# Side-chain changes in a minibinder for NusG

On the antitermination protein NusG from Bacteroidaceae, this binder covers an exposed strand edge, a patch of aromatic side chains, and a largely nonpolar surface beside the last helix of the sequence shown. The 73-residue minibinder pairs a strand with that edge and lays two helices across the rest. All structures and binding outcomes here are computed predictions, with nothing measured in the laboratory.

Target sequence: MTFQYIIHHLDKPHSWFIVLTNPHTELNTKKKLEQQGFITYVPLVSVRRCWEGCIKEIHIPAIARCVFVYATDENVLRMQKEYTILNPQAVAALYQDQ

Starting binder: EEEVEEETLIVKPSEKPFLASILRQLGKENFLSMFMATYERVAKSTGDPKEYIRRKRKEQRERFLKVLEEVLQ

This is the structural model for those sequences.
Amino acid sequence: MTFQYIIHHLDKPHSWFIVLTNPHTELNTKKKLEQQGFITYVPLVSVRRCWEGCIKEIHIPAIARCVFVYATDENVLRMQKEYTILNPQAVAALYQDQ
Amino acid sequence: EEEVEEETLIVKPSEKPFLASILRQLGKENFLSMFMATYERVAKSTGDPKEYIRRKRKEQRERFLKVLEEVLQ
């Protein structure tokens, strides 16, 4: 079942929102939301660093405190009881003049 | 310990459709600006030479943009 198939069969319009998390809990929050049935995305960057003579590759969230969630407006209203939900276009606008 | 740092945006094949959908909704430049604001704040706070930080930031922006364009293809 592909994502394109899923979006073509949704009864209500879905869009991407941002769940604002506590620092360093992005992947935990992603997992929690997926367990509730949501499609989520956390952009990751690969960072290579030398530690104790070894080069290790680690994956960290590219955007701090951000989990994208694919949801309806009704989903967001219910989620706002537990989560801080942001409009991603509004978030992006805060940074564009820099 | 020597630090070897290079940041690369990871796009897993299974997540490519999610990212493509986000990019269609938001646009490449809007999505990218959320990344790059973090680098600007860190650069101002670290005291690193501004020209070095500006060059690294430009290189990183170009790499990320190329990845996003590939996702949209």

Each candidate is made from and compared with the reference, the best design so far, beginning with the starting binder. Changes are always in the binder.

## Candidate 1

What do Glu1Gly and Thr46Tyr do to predicted binding?

Result: It is improved, and this becomes the reference. Position 1 only grazes target Cys50 before and after, while Tyr46 in the second helix brushes target Arg49, where threonine had no lasting contact. Binder Glu5 gains a salt bridge to that arginine, and binder Glu6 a backbone hydrogen bond to target Arg48. Better strand pairing may explain the gain, though neither change is isolated.

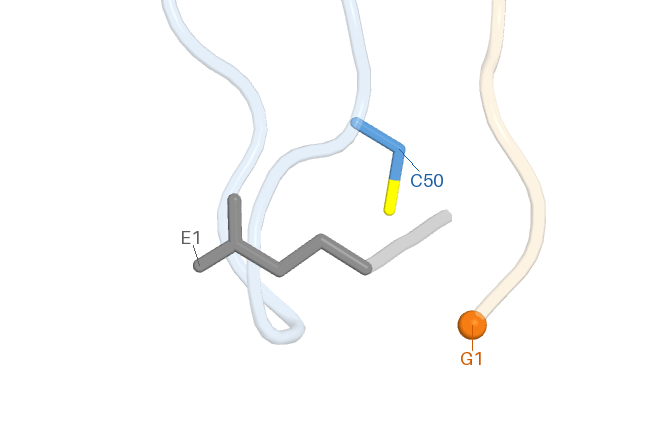
Glu1Gly near target Cys50, with the old binder overlaid on the new pose (old side chain gray, new residue orange, target blue). The close-ups each come from a single predicted structure, whose polar contacts are dashed; the text goes by what most predictions agree on, which may be fewer bonds.

## Candidate 2

How does the binder fare with Gly1Val and Glu6Tyr?

Result: Predicted binding is unchanged, so the reference stays. Val1 has no stable contact, and Tyr6 keeps the backbone hydrogen bond to target Arg48. Strand pairing uses main-chain atoms, which probably lets either side chain serve.

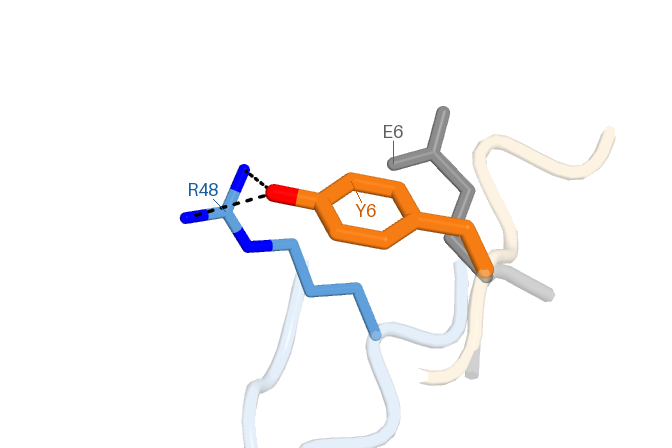
Glu6Tyr beside target Arg48.

## Candidate 3

What follows from Glu2Ser with Thr38Trp?

Result: The candidate is about level in the prediction and is set aside. Ser2 loses a faint contact with target Cys50. In the second helix, Thr38 meets target Ile63 and Ala64, hydrogen-bonding to the latter's backbone. Tryptophan instead lies against Val45, Ile60 and Ala62 and bonds to the Pro61 backbone, apparently an even trade.

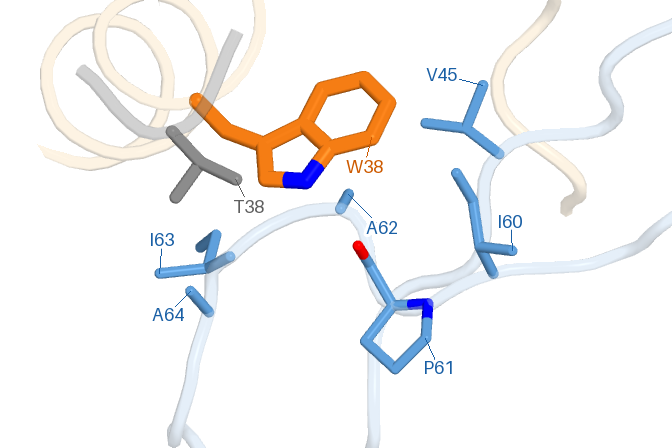
Thr38Trp with target Val45 and Ile60 through Ala64.

## Candidate 4

What happens with two tyrosines, Leu19Tyr and Asn30Tyr?

Result: Computed binding goes down. In the first helix, Tyr19 keeps target Tyr41 and adds Pro43, which binder Phe31 loses. In the second, Tyr30 touches target Ala92, Ala93 and Gln96 but lacks asparagine's hydrogen bond to Gln96. Binder Phe18 and Met34 also shed contacts, suggesting that added bulk disturbs neighboring packing.

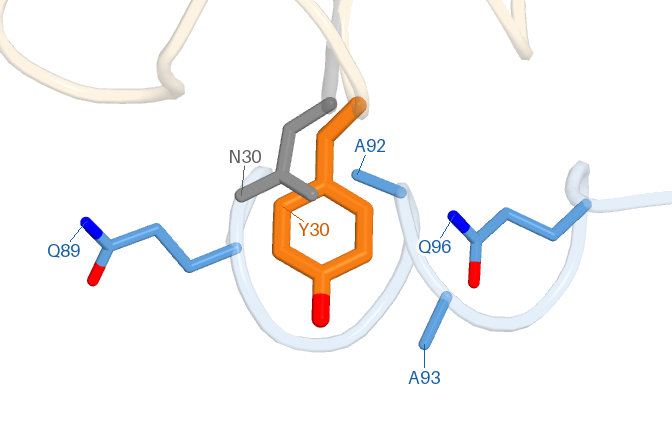
Asn30Tyr among target Gln89, Ala92, Ala93 and Gln96.

## Candidate 5

How does the first helix respond to Phe18Val and Ile22Trp?

Result: Predicted binding is reduced. Both positions face the target's aromatic patch, where the shorter Val18 loses Ile39, and Trp22 keeps Trp16 and Phe68 but loses Tyr41. Binder Phe31 also parts from target Phe68. Tryptophan may fit poorly in isoleucine's space, although valine could share the responsibility.

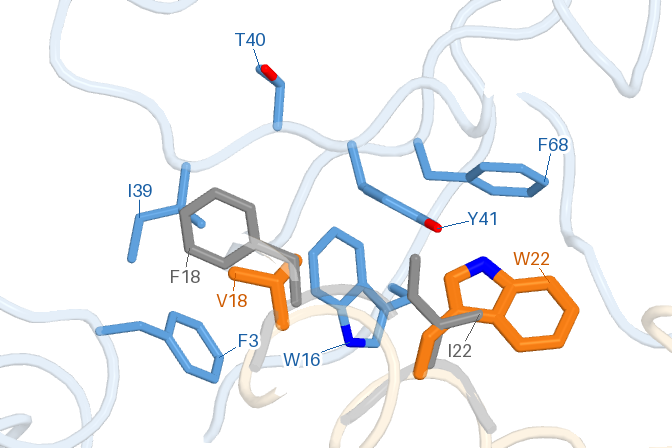
Phe18Val and Ile22Trp with target Phe3, Trp16, Ile39, Tyr41 and Phe68.

## Candidate 6

Where do Leu26Ala and Phe35His leave the design?

Result: It comes out far behind in the prediction, and the binder shifts on the target. Leu26, in the first helix, rests against target Pro88 and Gln89, whereas alanine meets Ala92. Phe35, in the second, covers target Val45 and Ala62, whereas the more polar histidine finds no lasting partner. One or both of the large hydrophobic side chains probably hold the helices in place.

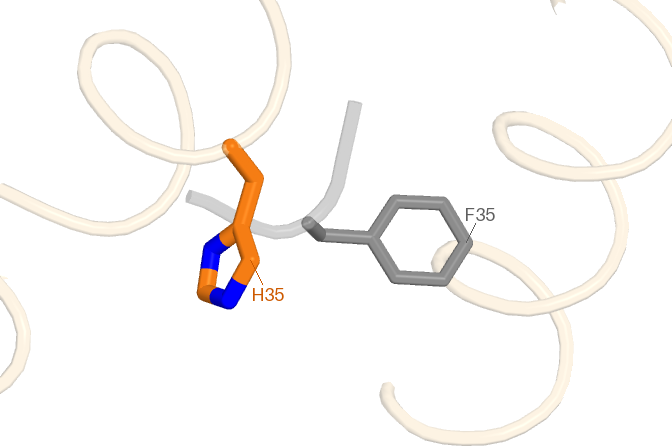
Phe35His, with the old binder overlaid on the new pose and no target residue near enough to draw.

## Candidate 7

What is the effect of Phe18Gln with Leu26Ile?

Result: Computed binding holds steady, and the reference is retained. Gln18 loses target Ile39 but still reaches Phe3, Trp16 and Tyr41, and Ile26 preserves leucine's contacts. Binder Glu5 loses its salt bridge to target Arg49, so neither that bridge nor a ring at position 18 seems essential.

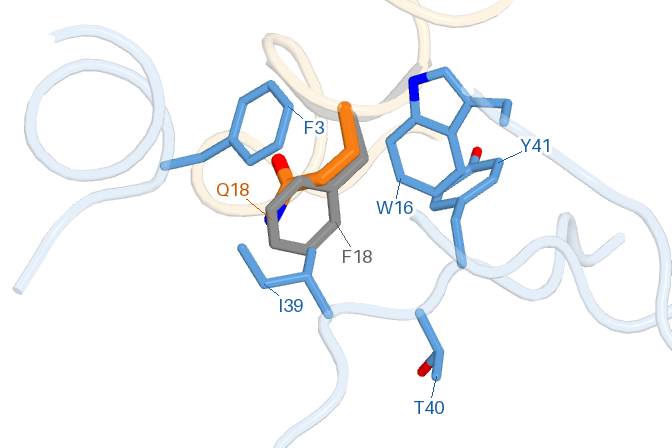
Phe18Gln facing target Phe3, Trp16, Ile39 and Tyr41.

## Candidate 8

How do Phe18Leu and Ala37Val compare with the reference?

Result: Predicted binding is unchanged, and neither is kept. Leucine, also hydrophobic, retains all of phenylalanine's partners. Val37 in the second helix loses alanine's contact with target Tyr95. Elsewhere the binder's strand loses contacts while its Met36 gains a backbone hydrogen bond to target Ala62, perhaps in compensation.

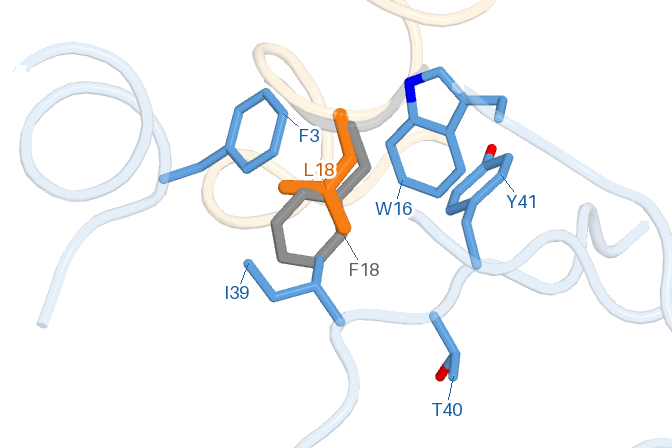
Phe18Leu facing target Phe3, Trp16, Ile39 and Tyr41.

## Candidate 9

What comes of combining Glu7Val and Phe18His?

Result: Computed binding goes up, and both changes enter the reference. On the binder's strand, Val7 keeps target Val47 and adds Val45, while His18 has the same partners as phenylalanine. Binder Val42 also reaches target Val47, and binder Glu15 forms a salt bridge with target Lys30. Valine favors strands and suits nonpolar neighbors better than glutamate does, a plausible explanation that this pairing cannot confirm.

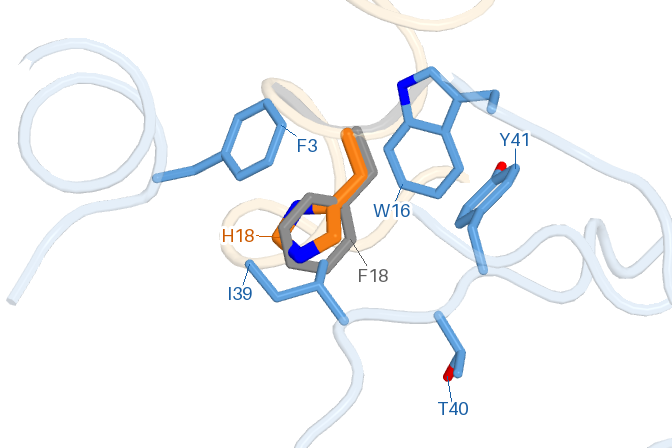
Phe18His facing target Phe3, Trp16, Ile39 and Tyr41.

## Candidate 10

Do Glu6Trp and Ile22Val move the prediction?

Result: Computed binding is about the same, so the reference stands. Trp6 trades a backbone hydrogen bond with target Arg48 for packing against it. Val22 loses target Tyr41 but holds Trp16 and Phe68. Trp22 lost the same contact, so that loss alone probably does not explain candidate 5.

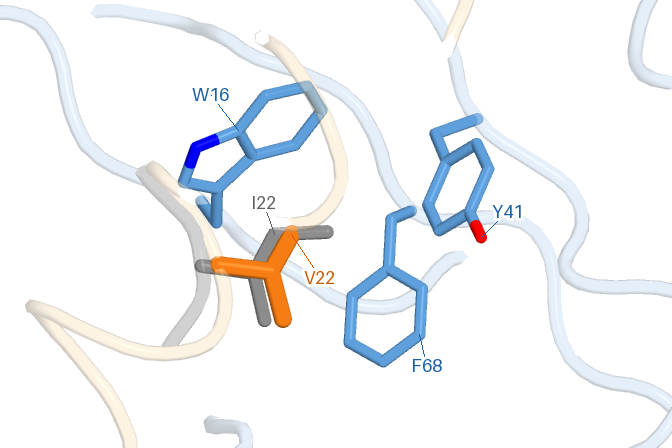
Ile22Val with target Trp16, Tyr41 and Phe68.

## Candidate 11

What do Ile10Trp and Met34Leu do together?

Result: The candidate falls behind in the prediction. In the loop after the binder's strand, Trp10 keeps target His59 and the backbone bond to Leu44 but loses Val45 and Ser46. Leu34 in the second helix retains methionine's target partners, Ile63, Val91, Ala92 and Tyr95. Binder Glu15 also nears the like-charged target Glu34. The lost packing suggests a poor fit for tryptophan, without excluding a cost from leucine.

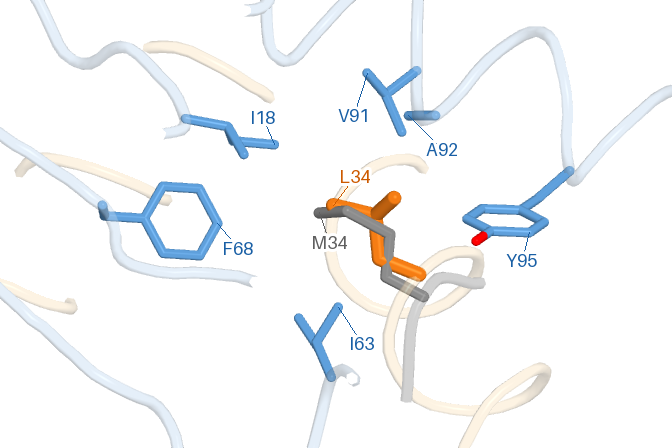
Met34Leu among target Ile63, Val91, Ala92 and Tyr95.

## Candidate 12

How does the design fare with His18Trp and Val42Arg?

Result: Predicted binding is unchanged, and the pair is dropped. The larger Trp18 adds target Ile6, while Arg42 in the second helix leaves target Val47 for Ile60 and a hydrogen bond to the Pro61 backbone. Losses elsewhere, including binder Glu15's salt bridge, may cancel these gains.

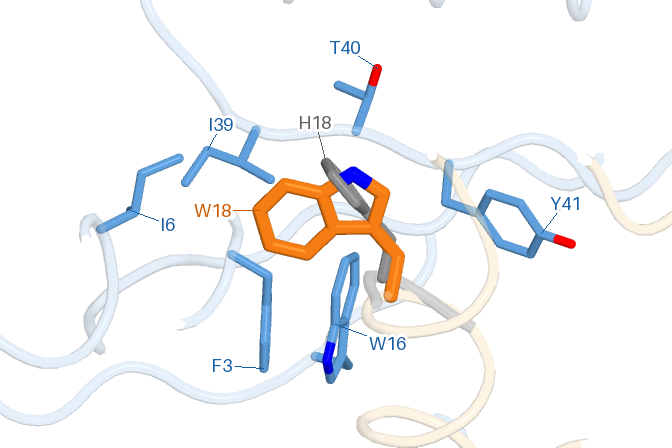
His18Trp with target Phe3, Ile6, Trp16, Ile39 and Tyr41.

## Candidate 13

What follows from Leu9Trp and Pro17Lys?

Result: Computed binding goes down. On the strand, Trp9 only skims target Pro43 through Val45, as leucine does, and adds a glancing touch on Tyr41. Pro17 in the first helix sits against target Phe3, a contact lysine does not maintain, and binder His18 loses target Tyr41. A compact nonpolar ring may suit this spot better than a flexible charged chain, though the changes are not separated.

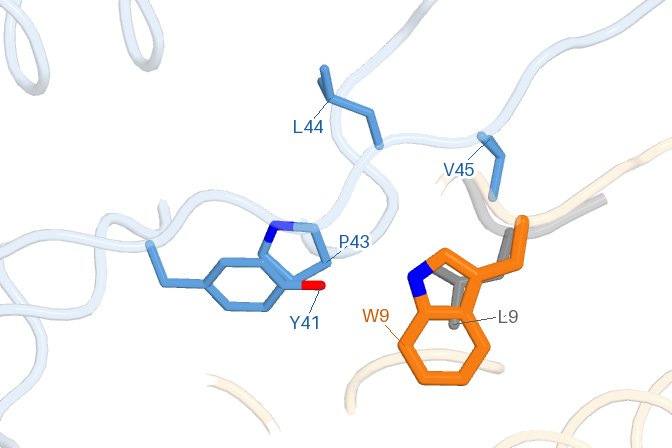
Leu9Trp beside target Tyr41, Pro43, Leu44 and Val45.

## Candidate 14

What is the effect of Glu2Arg and Glu5Asp near the binder's N-terminus?

Result: The prediction shows no clear difference, leaving the reference in place. Arg2 comes lightly against target Cys50, and Asp5 turns a faint contact with target Arg48 into a backbone hydrogen bond. Binder Tyr46 loses target Val47, which may offset the gain.

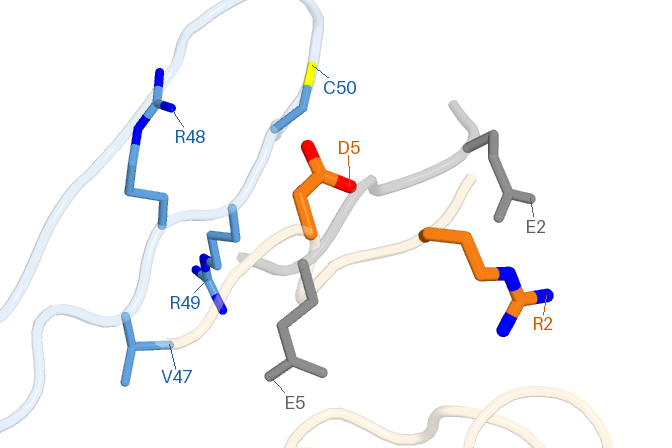
Glu5Asp and Glu2Arg along target Val47 through Cys50.

## Candidate 15

Where do Val4Ile and Gln25Glu leave predicted binding?

Result: It is unchanged, and neither is carried forward. Ile4 on the strand remains marginal to the interface. Glu25 in the first helix keeps the hydrogen bond to the target's Trp16 backbone and adds contacts with Ser15 and Gln89. Its similar shape probably lets it stand in for glutamine.

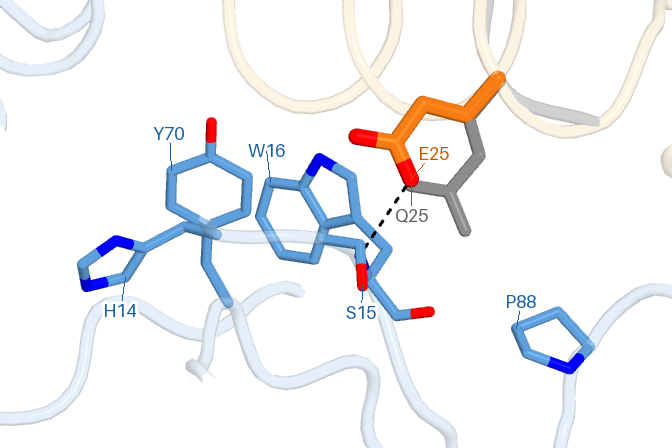
Gln25Glu near target His14, Ser15, Trp16, Tyr70 and Pro88.

## Candidate 16

What happens with His18Phe and Leu19Met?

Result: The candidate comes out ahead in the prediction and becomes the reference. Phe18 keeps target Phe3, Trp16, Ile39 and Tyr41, and Met19 meets Tyr41 as leucine does. Elsewhere binder Glu6 and Leu9 gain packing on the target's strand, while binder Glu15 loses its salt bridge. A more hydrophobic ring beside a flexible methionine may fit the patch more closely, but the contacts do not settle the cause.

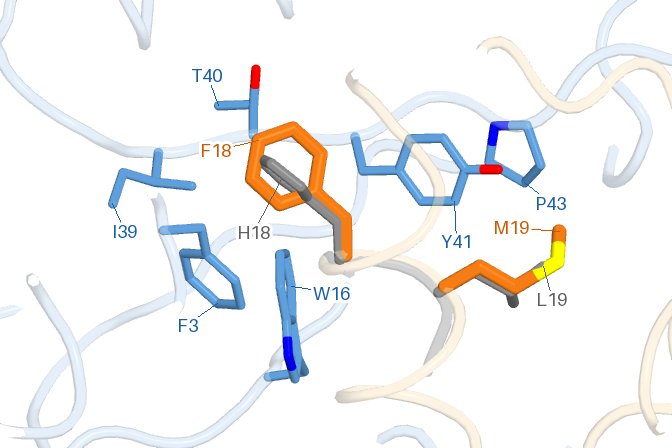
His18Phe and Leu19Met with target Phe3, Trp16, Ile39, Tyr41 and Pro43.

## What the predictions favor

Candidate 16 is the best overall, with a confidently modelled interface and predicted binding far above the start. It carries Glu1Gly, Glu7Val, Leu19Met and Thr46Tyr, with position 18 back at phenylalanine.

Final binder: GEEVEEVTLIVKPSEKPFMASILRQLGKENFLSMFMATYERVAKSYGDPKEYIRRKRKEQRERFLKVLEEVLQ

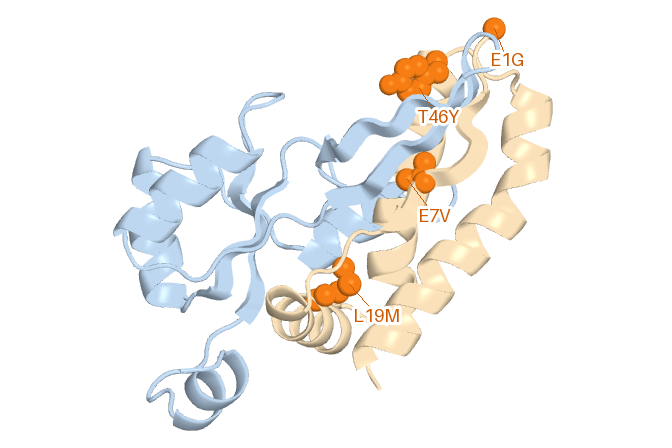
The final complex, with the target pale blue, the binder pale orange and side chains that differ from the start as orange spheres.

Along the target's edge from Leu44 to Cys50, the predictions favor a backbone-paired strand with branched nonpolar side chains at binder positions 7 and 10, and Tyr46 nearby. On the aromatic patch, they favor binder Pro17, Phe18, Met19 and a modest aliphatic residue at 22, although position 18 accepts several substitutes. Across the remaining surface, they favor leucine or isoleucine at binder position 26, hydrophobic Met34 and Phe35, and hydrogen-bonding side chains at 25 and 30.

Because changes came in pairs, the cautions are inferences too. The predictions disfavor designs with tryptophan at binder position 10 or 22, tyrosines at 19 and 30, or Trp9 with Lys17. Above all, they argue against giving up the large hydrophobic side chains at 26 and 35 together.